# An antibody Fv against phage tail tip assembly protein K

One loop glutamine, touched by both antibody chains in the starting design, marks the site on our target, the NlpC/P60 domain of tail tip assembly protein K from an Escherichia phage.

Target: VSWPEGDLRTIQPRGELPLLERPFVLGHFDCWGLVMSYFRQTHGIELHDYRVDYPWWENSYPDNFYQDCWYECGFREFDGPPQEGDLVIMQVQADKWNHAGILLEGNMLLHHLYGHLSQRVPYGGYWQERTMKIVRYK

Starting Fv: VH: EVQLVESGAEVKKPGSSVKVSCKASGYTFTNYIFHWVRQAPGQGLEWMGGILLLYGSAYYAQKFQGRVTITADESTSTAYMELSSLRSEDTAVYYCARSEFLSDEYLDVWGQGTTVTVSS VL: QSALTQPASVSGSLGQSVTISCTGTSSDVGRLRYVSWYQQHPGKAPNLMIYESNRASGVSNRFSGSKSGNTASLTISGLQAEDEADYYCSSLARNDLQVFGGGTKLTVL

Co-folded model of the target and the binder:
Amino acid sequence: VSWPEGDLRTIQPRGELPLLERPFVLGHFDCWGLVMSYFRQTHGIELHDYRVDYPWWENSYPDNFYQDCWYECGFREFDGPPQEGDLVIMQVQADKWNHAGILLEGNMLLHHLYGHLSQRVPYGGYWQERTMKIVRYK
Amino acid sequence: EVQLVESGAEVKKPGSSVKVSCKASGYTFTNYIFHWVRQAPGQGLEWMGGILLLYGSAYYAQKFQGRVTITADESTSTAYMELSSLRSEDTAVYYCARSEFLSDEYLDVWGQGTTVTVSS
Amino acid sequence: QSALTQPASVSGSLGQSVTISCTGTSSDVGRLRYVSWYQQHPGKAPNLMIYESNRASGVSNRFSGSKSGNTASLTISGLQAEDEADYYCSSLARNDLQVFGGGTKLTVL
């Protein structure tokens, strides 16, 4: 692979972009889209695509994807401490479980917050306080 | 300087609805949450719910779940609170207030209050 | 009934110090996180005075806040006539729900 001339990765349309600094696009590059990309890129696992192009977390919508769907998606509760690759499900300024991210080495959280670039942040404090459940892919 | 300006006083009959607006002037790109807090005559402050303006997501105190609807129009930096099935005990001053998202959630700016009177 | 308990009233003479307590009594508020204090004069909107141990912009250094365990305290030293007001504490419960204490009326004698 040569760079920068003729590098086909530069022109490929797929969601194989790097995990960091993604622009937020609901239904495409969003919170769940980042989780899907993590598992595809790091483990070769294709998670079910729950992305929708409407703000499902708003009270007017019946959807509650993170609370209702983690089990059928292949995640399970576990004993013992959280580890790298665990799914962190959060409730942030909302009545629903509206946010998710992936725990990384060094107690970092990989996540994609609405209206922000995807990023890696310290997990402790703010995000840990808003965690509703941590689950592990089986 | 950020100010919150609420809509004017309302007199309502039992069973009806009221919708109060709260417009932020001097708005910046700082992410913030609009909160609604009411105070019945001679009583304390009671938090009703809030809305994260950027997301349009609202969350409510259990007491008001199902009766209150909080919405926002980000293009005008305006939040709305609608309270339905009004009763005489809903007579109160309704304040909007602001906190910054991703902060420690203190209410640093308050509106002037909107008096809602529910009488037959 | 509020999950944050404040005394209904406190009083003090000009120049004295008073302390207003705010105690979290349920799992809903946890260990009193993100505590803030508001002053409200009759007929006026509340005004933020203290958040955690910090004073809001423009607030006199006569006001200070502290927290120990499940109890937060607002201390007002050198009482002045204009300090006569209602004071409310607030804390975040789980799920980012805001909770207010019942309020404390401060009378300056």
């Amino acid at each position: 692979v040569s760079w920068p001339e003729g590098d086909l990765r530069t022109i490929q349309p797929r969601g194989e972009l790097p995990l960091l600094e993604r622009p937020f696009v609901l239904g495409h590059f969003d919170c769940w889209g980042l989780v899907m990309s993590y598992f595809r890129q790091t483990h070769g696992i294709e998670l079910h695509d729950y992305r929708v192009d409407y703000p499902w977390w708003e009270n007017s919508y019946p959807d509650n994807f993170y609370q209702d769907c983690w089990y059928e998606c292949g995640f399970r509760e576990f004993d013992g401490p959280p580890q790298e690759g665990d799914l962190v499900i959060m409730q942030v300024q909302a009545d629903k479980w509206n946010h998710a991210g992936i725990l990384l080495e060094g107690n970092m959280l990989l996540h994609h917050l609405y209206g922000h670039l995807s990023q890696r942040v310290p997990y402790g404090g703010y995000w840990q306080e808003r965690t509703m459940k941590i689950v592990r892919y089986k | 300087e950020v100010q919150l300006v609420e809509s004017g006083a309302e007199v309502k009959k039992p069973g009806s609805s009221v919708k109060v607006s709260c417009k932020a002037s001097g708005y910046t790109f700082t992410n913030y949450i609009f909160h609604w807090v009411r105070q019945a005559p001679g009583q304390g402050l009671e938090w009703m719910g809030g809305i994260l303006l950027l997301y349009g997501s609202a969350y409510y105190a259990q007491k008001f779940q199902g009766r209150v609807t909080i919405t926002a129009d980000e293009s005008t930096s305006t939040a709305y609170m609608e309270l339905s099935s009004l009763r005489s005990e809903d007579t109160a001053v309704y304040y909007c207030a602001r906190s910054e998202f991703l902060s420690d959630e203190y209410l640093d700016v308050w509106g002037q209050g909107t008096t809602v009177t529910v009488s037959s | 009934q509020s999950a944050l308990t404040q005394p209904a009233s406190v009083s003090g003479s000009l120049g004295q110090s008073v302390t207003i307590s705010c105690t979290g009594t349920s799992s809903d508020v946890g260990r009193l996180r993100y505590v803030s204090w508001y002053q409200q004069h009759p007929g006026k909107a509340p005004n933020l005075m203290i958040y955690e141990s910090n004073r809001a912009s423009g607030v006199s250094n006569r006001f200070s806040g502290s927290k120990s365990g499940n109890t937060a305290s607002l201390t007002i030293s050198g009482l002045q006539a204009e300090d006569e007001a209602d004071y409310y504490c607030s804390s975040l419960a789980r799920n980012d729900l805001q909770v207010f204490g019942g309020g404390t009326k401060l009378t300056v004698l």

The effect of each edit is inferred from a predicted interface, so structures and outcomes alike are computed, not measured. Numbering is sequential along each chain. Antibody residues are labelled heavy or light, and unlabelled ones, like that glutamine, Gln93, belong to the target. Each mutant is built on the baseline, the best design so far.

## Heavy p.Glu105Lys

Heavy Glu105, in CDR-H3, hydrogen-bonds to Gln93. The predicted outcome of reversing its charge is a large loss against the baseline. No reliable pose emerges, perhaps because nearby Arg130 repels the lysine.

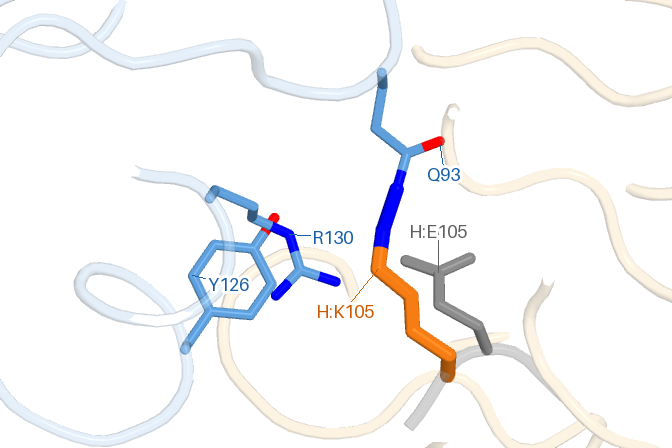
Heavy p.Glu105Lys, old side chain gray and new orange, with target Gln93, Tyr126 and Arg130 in blue. These views use one predicted model apiece and draw its polar contacts as dashes; the text goes by what most predictions agree on, which may be fewer bonds.

## Heavy p.Leu54Ile and p.Tyr55Leu

Both original CDR-H2 residues lie against Tyr114; heavy Tyr55 also bonds to its backbone and touches Leu113. Of baseline and mutant, neither is the better predicted binder, so the baseline stays. Both replacements still touch Tyr114, and heavy Leu55 bonds through its backbone to Trp57, plausibly offsetting the tyrosine's lost contacts.

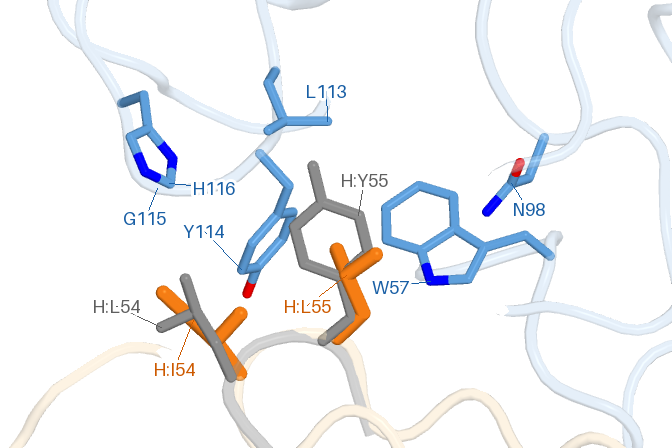
Heavy p.Leu54Ile and p.Tyr55Leu with Trp57, Leu113, Tyr114 and His116.

## Heavy p.Tyr55Leu and p.Gly56Arg

The same tyrosine edit now accompanies one at heavy Gly56, which only grazes Glu58. This mutant registers as a predicted improvement and becomes the baseline. Heavy Leu55 again makes its backbone bond to Trp57, and the arginine rests against Glu58. A positive charge may suit that acidic neighbour, although neither edit is tested alone.

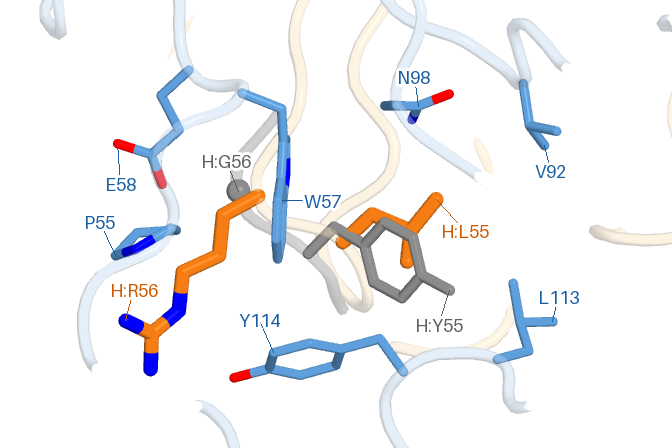
Heavy p.Tyr55Leu and p.Gly56Arg with Trp57, Glu58 and Tyr114.

## Light p.Tyr34Phe and p.Asp96Asn

Light Tyr34, in CDR-L1, hydrogen-bonds to Glu129, while light Asp96, in CDR-L3, bonds to Gln93 and forms a salt bridge with Arg130. With these edits, predicted binding weakens sharply, leaving no dependable pose. Shapes barely change, so the missing hydroxyl, charge or both are the likely cause.

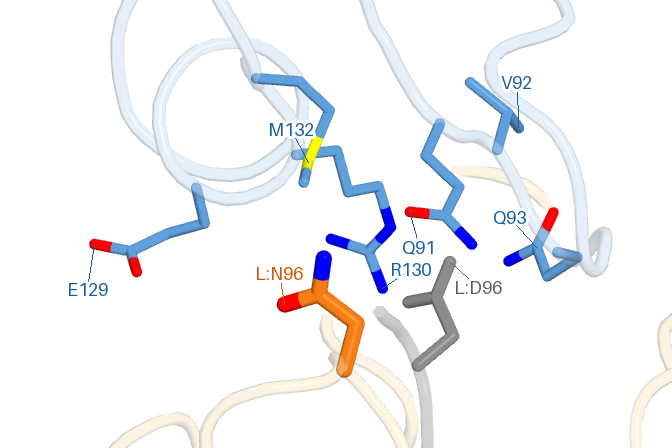
Light p.Asp96Asn with Gln93, Glu129 and Arg130.

## Heavy p.Ser57Ile

Heavy Ser57, in CDR-H2, hydrogen-bonds to the Gln93 backbone and sits against Ala94. The computed result for isoleucine is a severe loss, with no trustworthy placement of the antibody. A branched hydrocarbon cannot make that bond and probably crowds the loop.

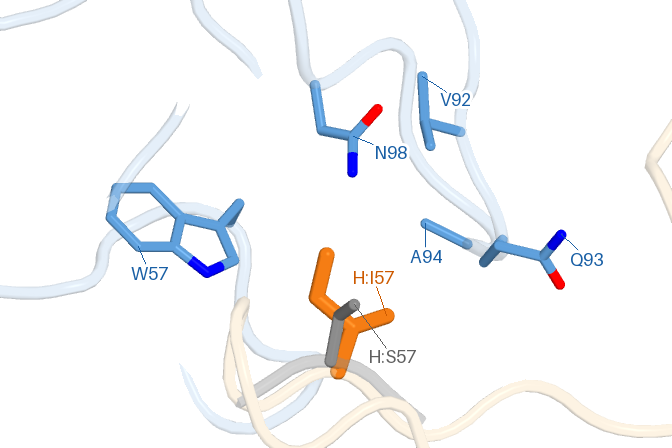
Heavy p.Ser57Ile with Trp57, Gln93 and Ala94.

## Light p.Asn95Gln

Light Asn95, in CDR-L3, leans on Gln91. Between the baseline and this longer amide, the prediction favors neither, and asparagine stays. Glutamine keeps Gln91 and reaches Met132, a contact that apparently adds little.

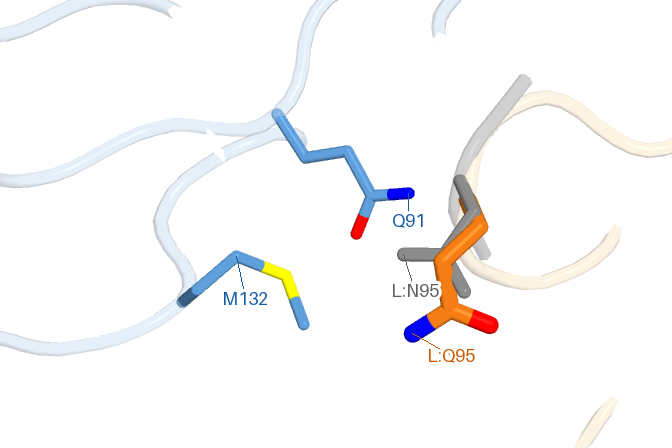
Light p.Asn95Gln with Gln91 and Met132.

## Light p.Asn95Gly

Glycine removes the same side chain from beside Gln91. This is probably a regression in predicted binding. The glycine only brushes Gln91 and Ala94, and lost packing or a floppier loop could be responsible.

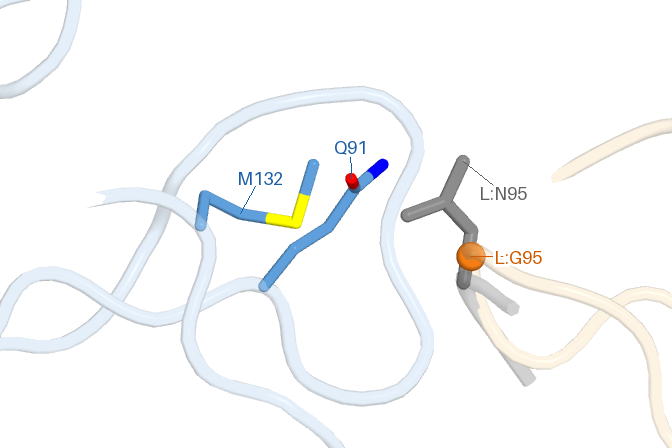
Light p.Asn95Gly with Gln91 and Met132.

## Light p.Leu92Lys

Light Leu92, in CDR-L3, scarcely reaches Arg130. With lysine, modelled binding holds steady, and the edit is not kept. Two positive charges now sit close together, but a flexible side chain on the periphery can presumably accommodate that.

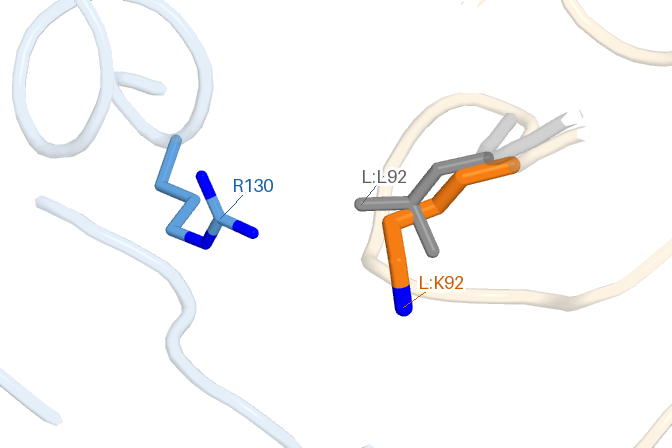
Light p.Leu92Lys with Arg130.

## Heavy p.Arg56Lys and p.Tyr59His

In CDR-H2, heavy Arg56 touches Glu58, and heavy Tyr59 covers Gln93 and Ala94. The predicted outcome is a wash, so the baseline stands. Lysine makes only glancing contact, while histidine preserves the ring packing and hydrogen-bonds to Gln93. These conservative changes may simply balance.

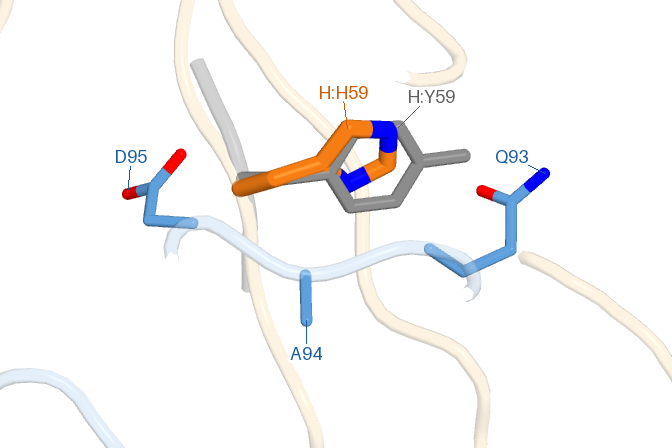
Heavy p.Tyr59His with Gln93, Ala94 and Asp95.

## Heavy p.Leu52Asn

Heavy Leu52, in CDR-H2, presses against Gln93. Of the two designs, the mutant is the slightly better predicted binder, and it becomes the baseline. Asparagine hydrogen-bonds to Gln93, suggesting that an amide suits this polar partner better than a hydrocarbon does, though neighbouring contacts shift too.

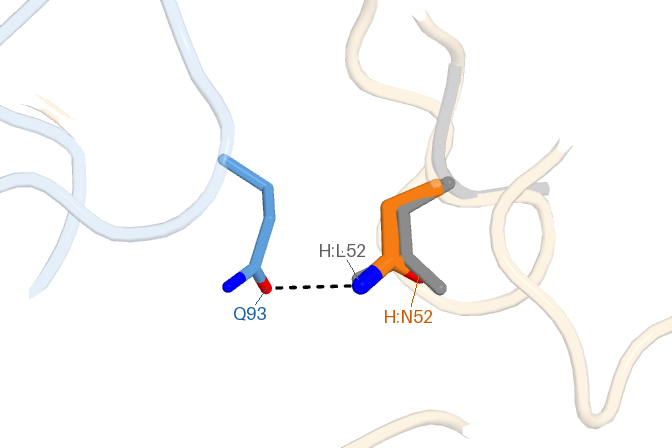
Heavy p.Leu52Asn with Gln93.

## Light p.Asp96Tyr

This time light Asp96, which links Gln93 and Arg130, changes alone. The mutant comes out as a major predicted regression, without a credible pose. Tyrosine cannot form the salt bridge, and its ring is probably too large for the space.

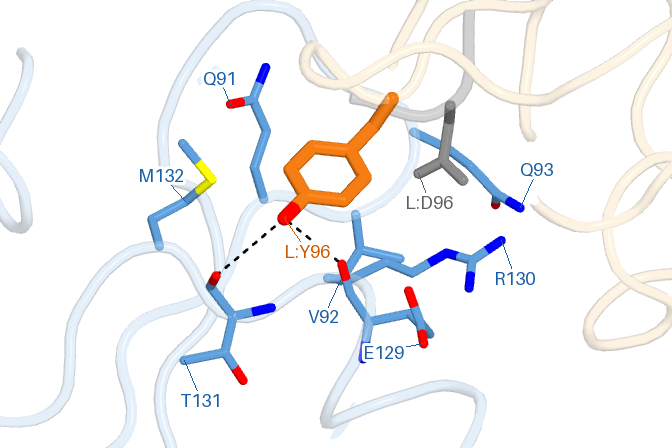
Light p.Asp96Tyr with Gln91, Gln93 and Arg130.

## Heavy p.Asn52Thr

Heavy Asn52 supplies the recently gained bond to Gln93. With threonine, predicted binding probably weakens. The new side chain hardly meets Gln93, and seems too short to keep the bond.

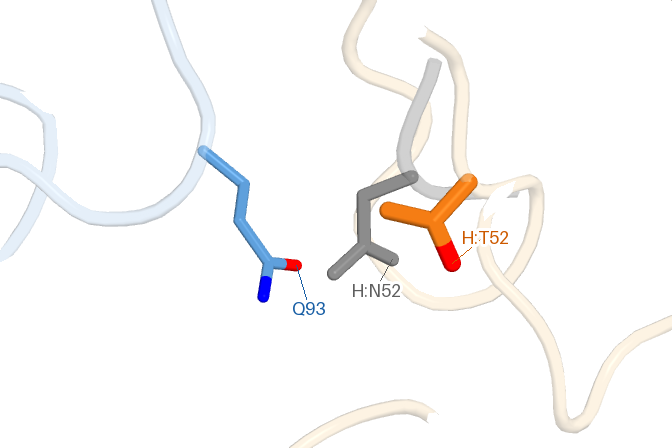
Heavy p.Asn52Thr with Gln93.

## Heavy p.Ala58Val

Heavy Ala58, in CDR-H2, skims Asn59, Ala94 and Asp95. Against the baseline, the computed outcome for valine is a loss. Its own contacts remain marginal and do not explain this. Across the interface, light Arg33 loses its salt bridge to Glu129, possibly reflecting a shifted pose.

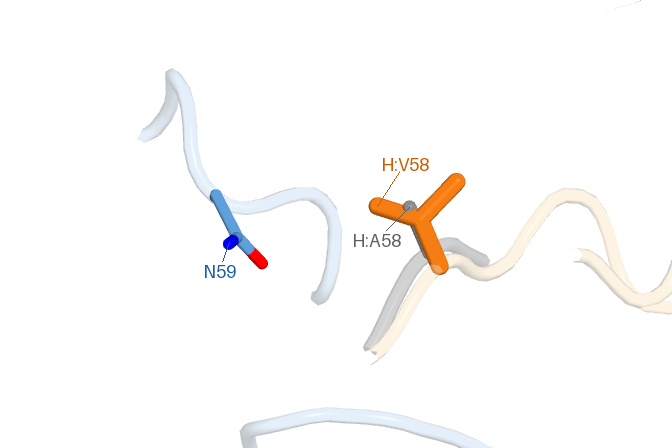
Heavy p.Ala58Val with Asn59.

## Heavy p.Leu55Phe and light p.Asp96Ser

Heavy Leu55 now nestles against Val92 and Leu113, while light Asp96 holds Gln93 and Arg130. Of the two designs, the baseline is predicted to bind better. Phenylalanine adds contact with Gln93 and Tyr114; serine keeps the bond to the Gln93 backbone but loses the one to its side chain, along with the salt bridge. The polar losses may outweigh the extra packing, but the edits cannot be separated.

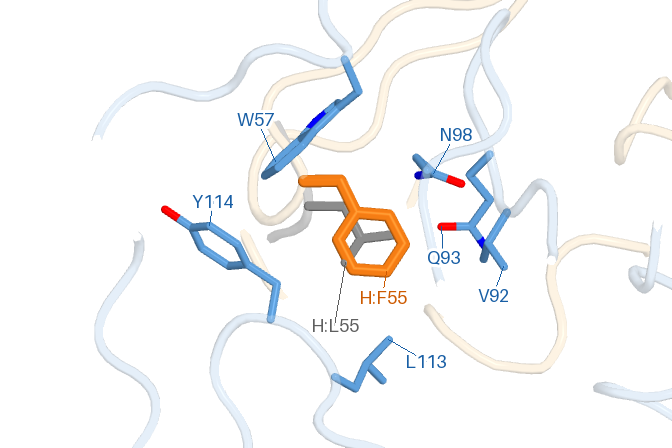
Heavy p.Leu55Phe with Val92, Gln93, Leu113 and Tyr114.

## Heavy p.Ser57Trp and p.Glu105Ser

Heavy Ser57 still bonds to the Gln93 backbone, and heavy Glu105 now pairs with Arg130. Together the edits register as a steep predicted regression, with no convincing pose. Crowding by tryptophan would echo the isoleucine result, although removing the glutamate may contribute.

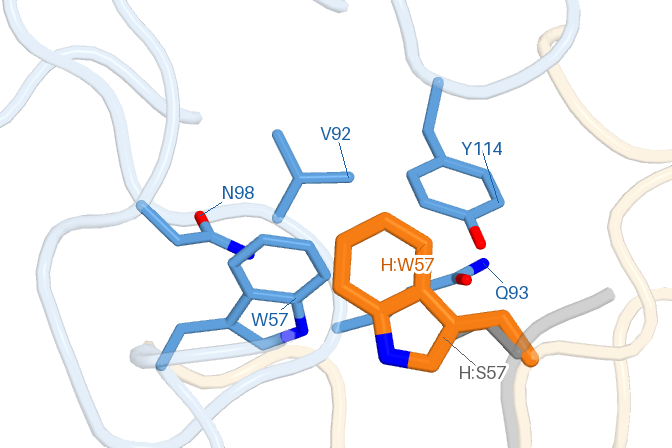
Heavy p.Ser57Trp, with the old binder laid onto the new pose, alongside Trp57, Gln93 and Tyr114.

## Light p.Gln98Trp

Light Gln98, in CDR-L3, makes no consistent contact with the target. With tryptophan, predicted binding improves, and this mutant becomes the baseline. The new ring has no stable target contact either, so contacts leave the gain unexplained. It might brace the loop or the pairing of the chains.

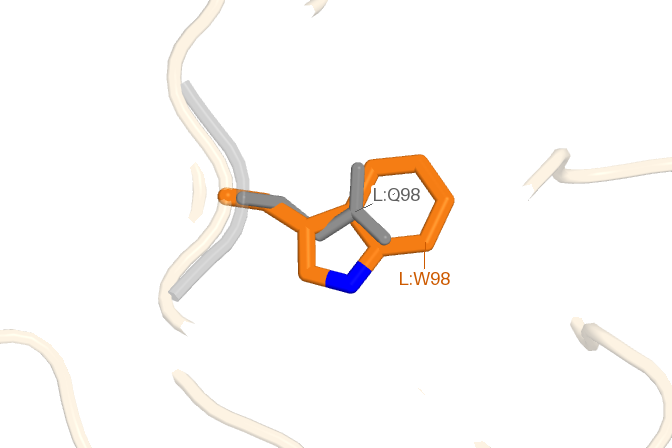
Light p.Gln98Trp, with no target residue near enough to draw.

## Heavy p.Glu105Gln

This edit neutralizes heavy Glu105, a salt-bridge partner of Arg130, while preserving its shape. The predicted outcome is a wash, and glutamate stays. Glutamine only grazes Tyr126 and Arg130, so the bridge looks dispensable; the earlier lysine more likely suffered from introducing a positive charge.

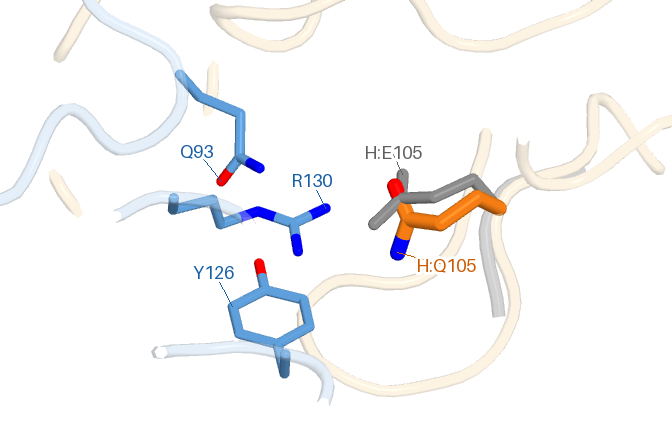
Heavy p.Glu105Gln with Gln93, Tyr126 and Arg130.

## The final design and what the target wants

The best design carries heavy p.Leu52Asn, p.Tyr55Leu and p.Gly56Arg with light p.Gln98Trp. It is predicted to bind far better than the start, through a confidently modelled interface.

Final Fv: VH: EVQLVESGAEVKKPGSSVKVSCKASGYTFTNYIFHWVRQAPGQGLEWMGGINLLLRSAYYAQKFQGRVTITADESTSTAYMELSSLRSEDTAVYYCARSEFLSDEYLDVWGQGTTVTVSS VL: QSALTQPASVSGSLGQSVTISCTGTSSDVGRLRYVSWYQQHPGKAPNLMIYESNRASGVSNRFSGSKSGNTASLTISGLQAEDEADYYCSSLARNDLWVFGGGTKLTVL

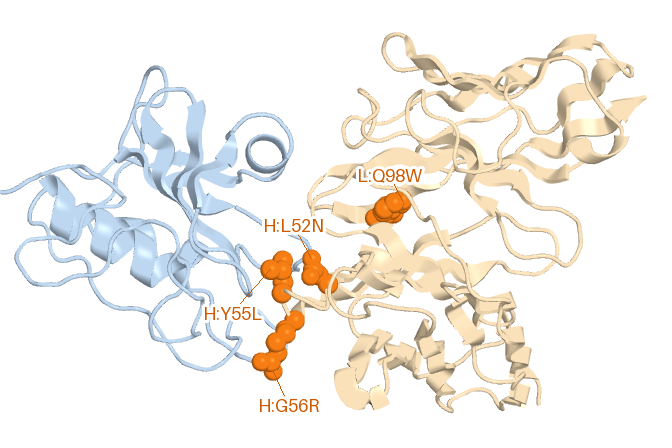
The final complex, target pale blue and binder pale orange, with side chains that differ from the start as orange spheres.

The predictions favor surrounding Gln93 with compact hydrogen-bonding partners: heavy Ser57, light Asp96 and, more modestly, heavy Asn52. Heavy Ile33, heavy Tyr59 and heavy Phe101 pack around it. Nonpolar heavy Leu55, heavy Phe101 and heavy Leu102 cover the patch formed by Val92, Leu113, Tyr126 and Trp127, although the latter two binder positions are never varied.

The charged residues get complementary partners, with light Asp96 on Arg130, and light Arg33 and light Tyr34 on Glu129. Heavy Leu55 and heavy Arg56 are favored as a pair, but the arginine ends up bonding to Trp57 and Tyr114, so attraction to Glu58 is an uncertain explanation. Light Trp98 appears to help indirectly.

The predictions argue against bulk at heavy 57 or 58, lysine at heavy 105, replacing light Asp96 and, probably, glycine at light 95. They tolerate glutamine at light 95 or heavy 105, and lysine at light 92.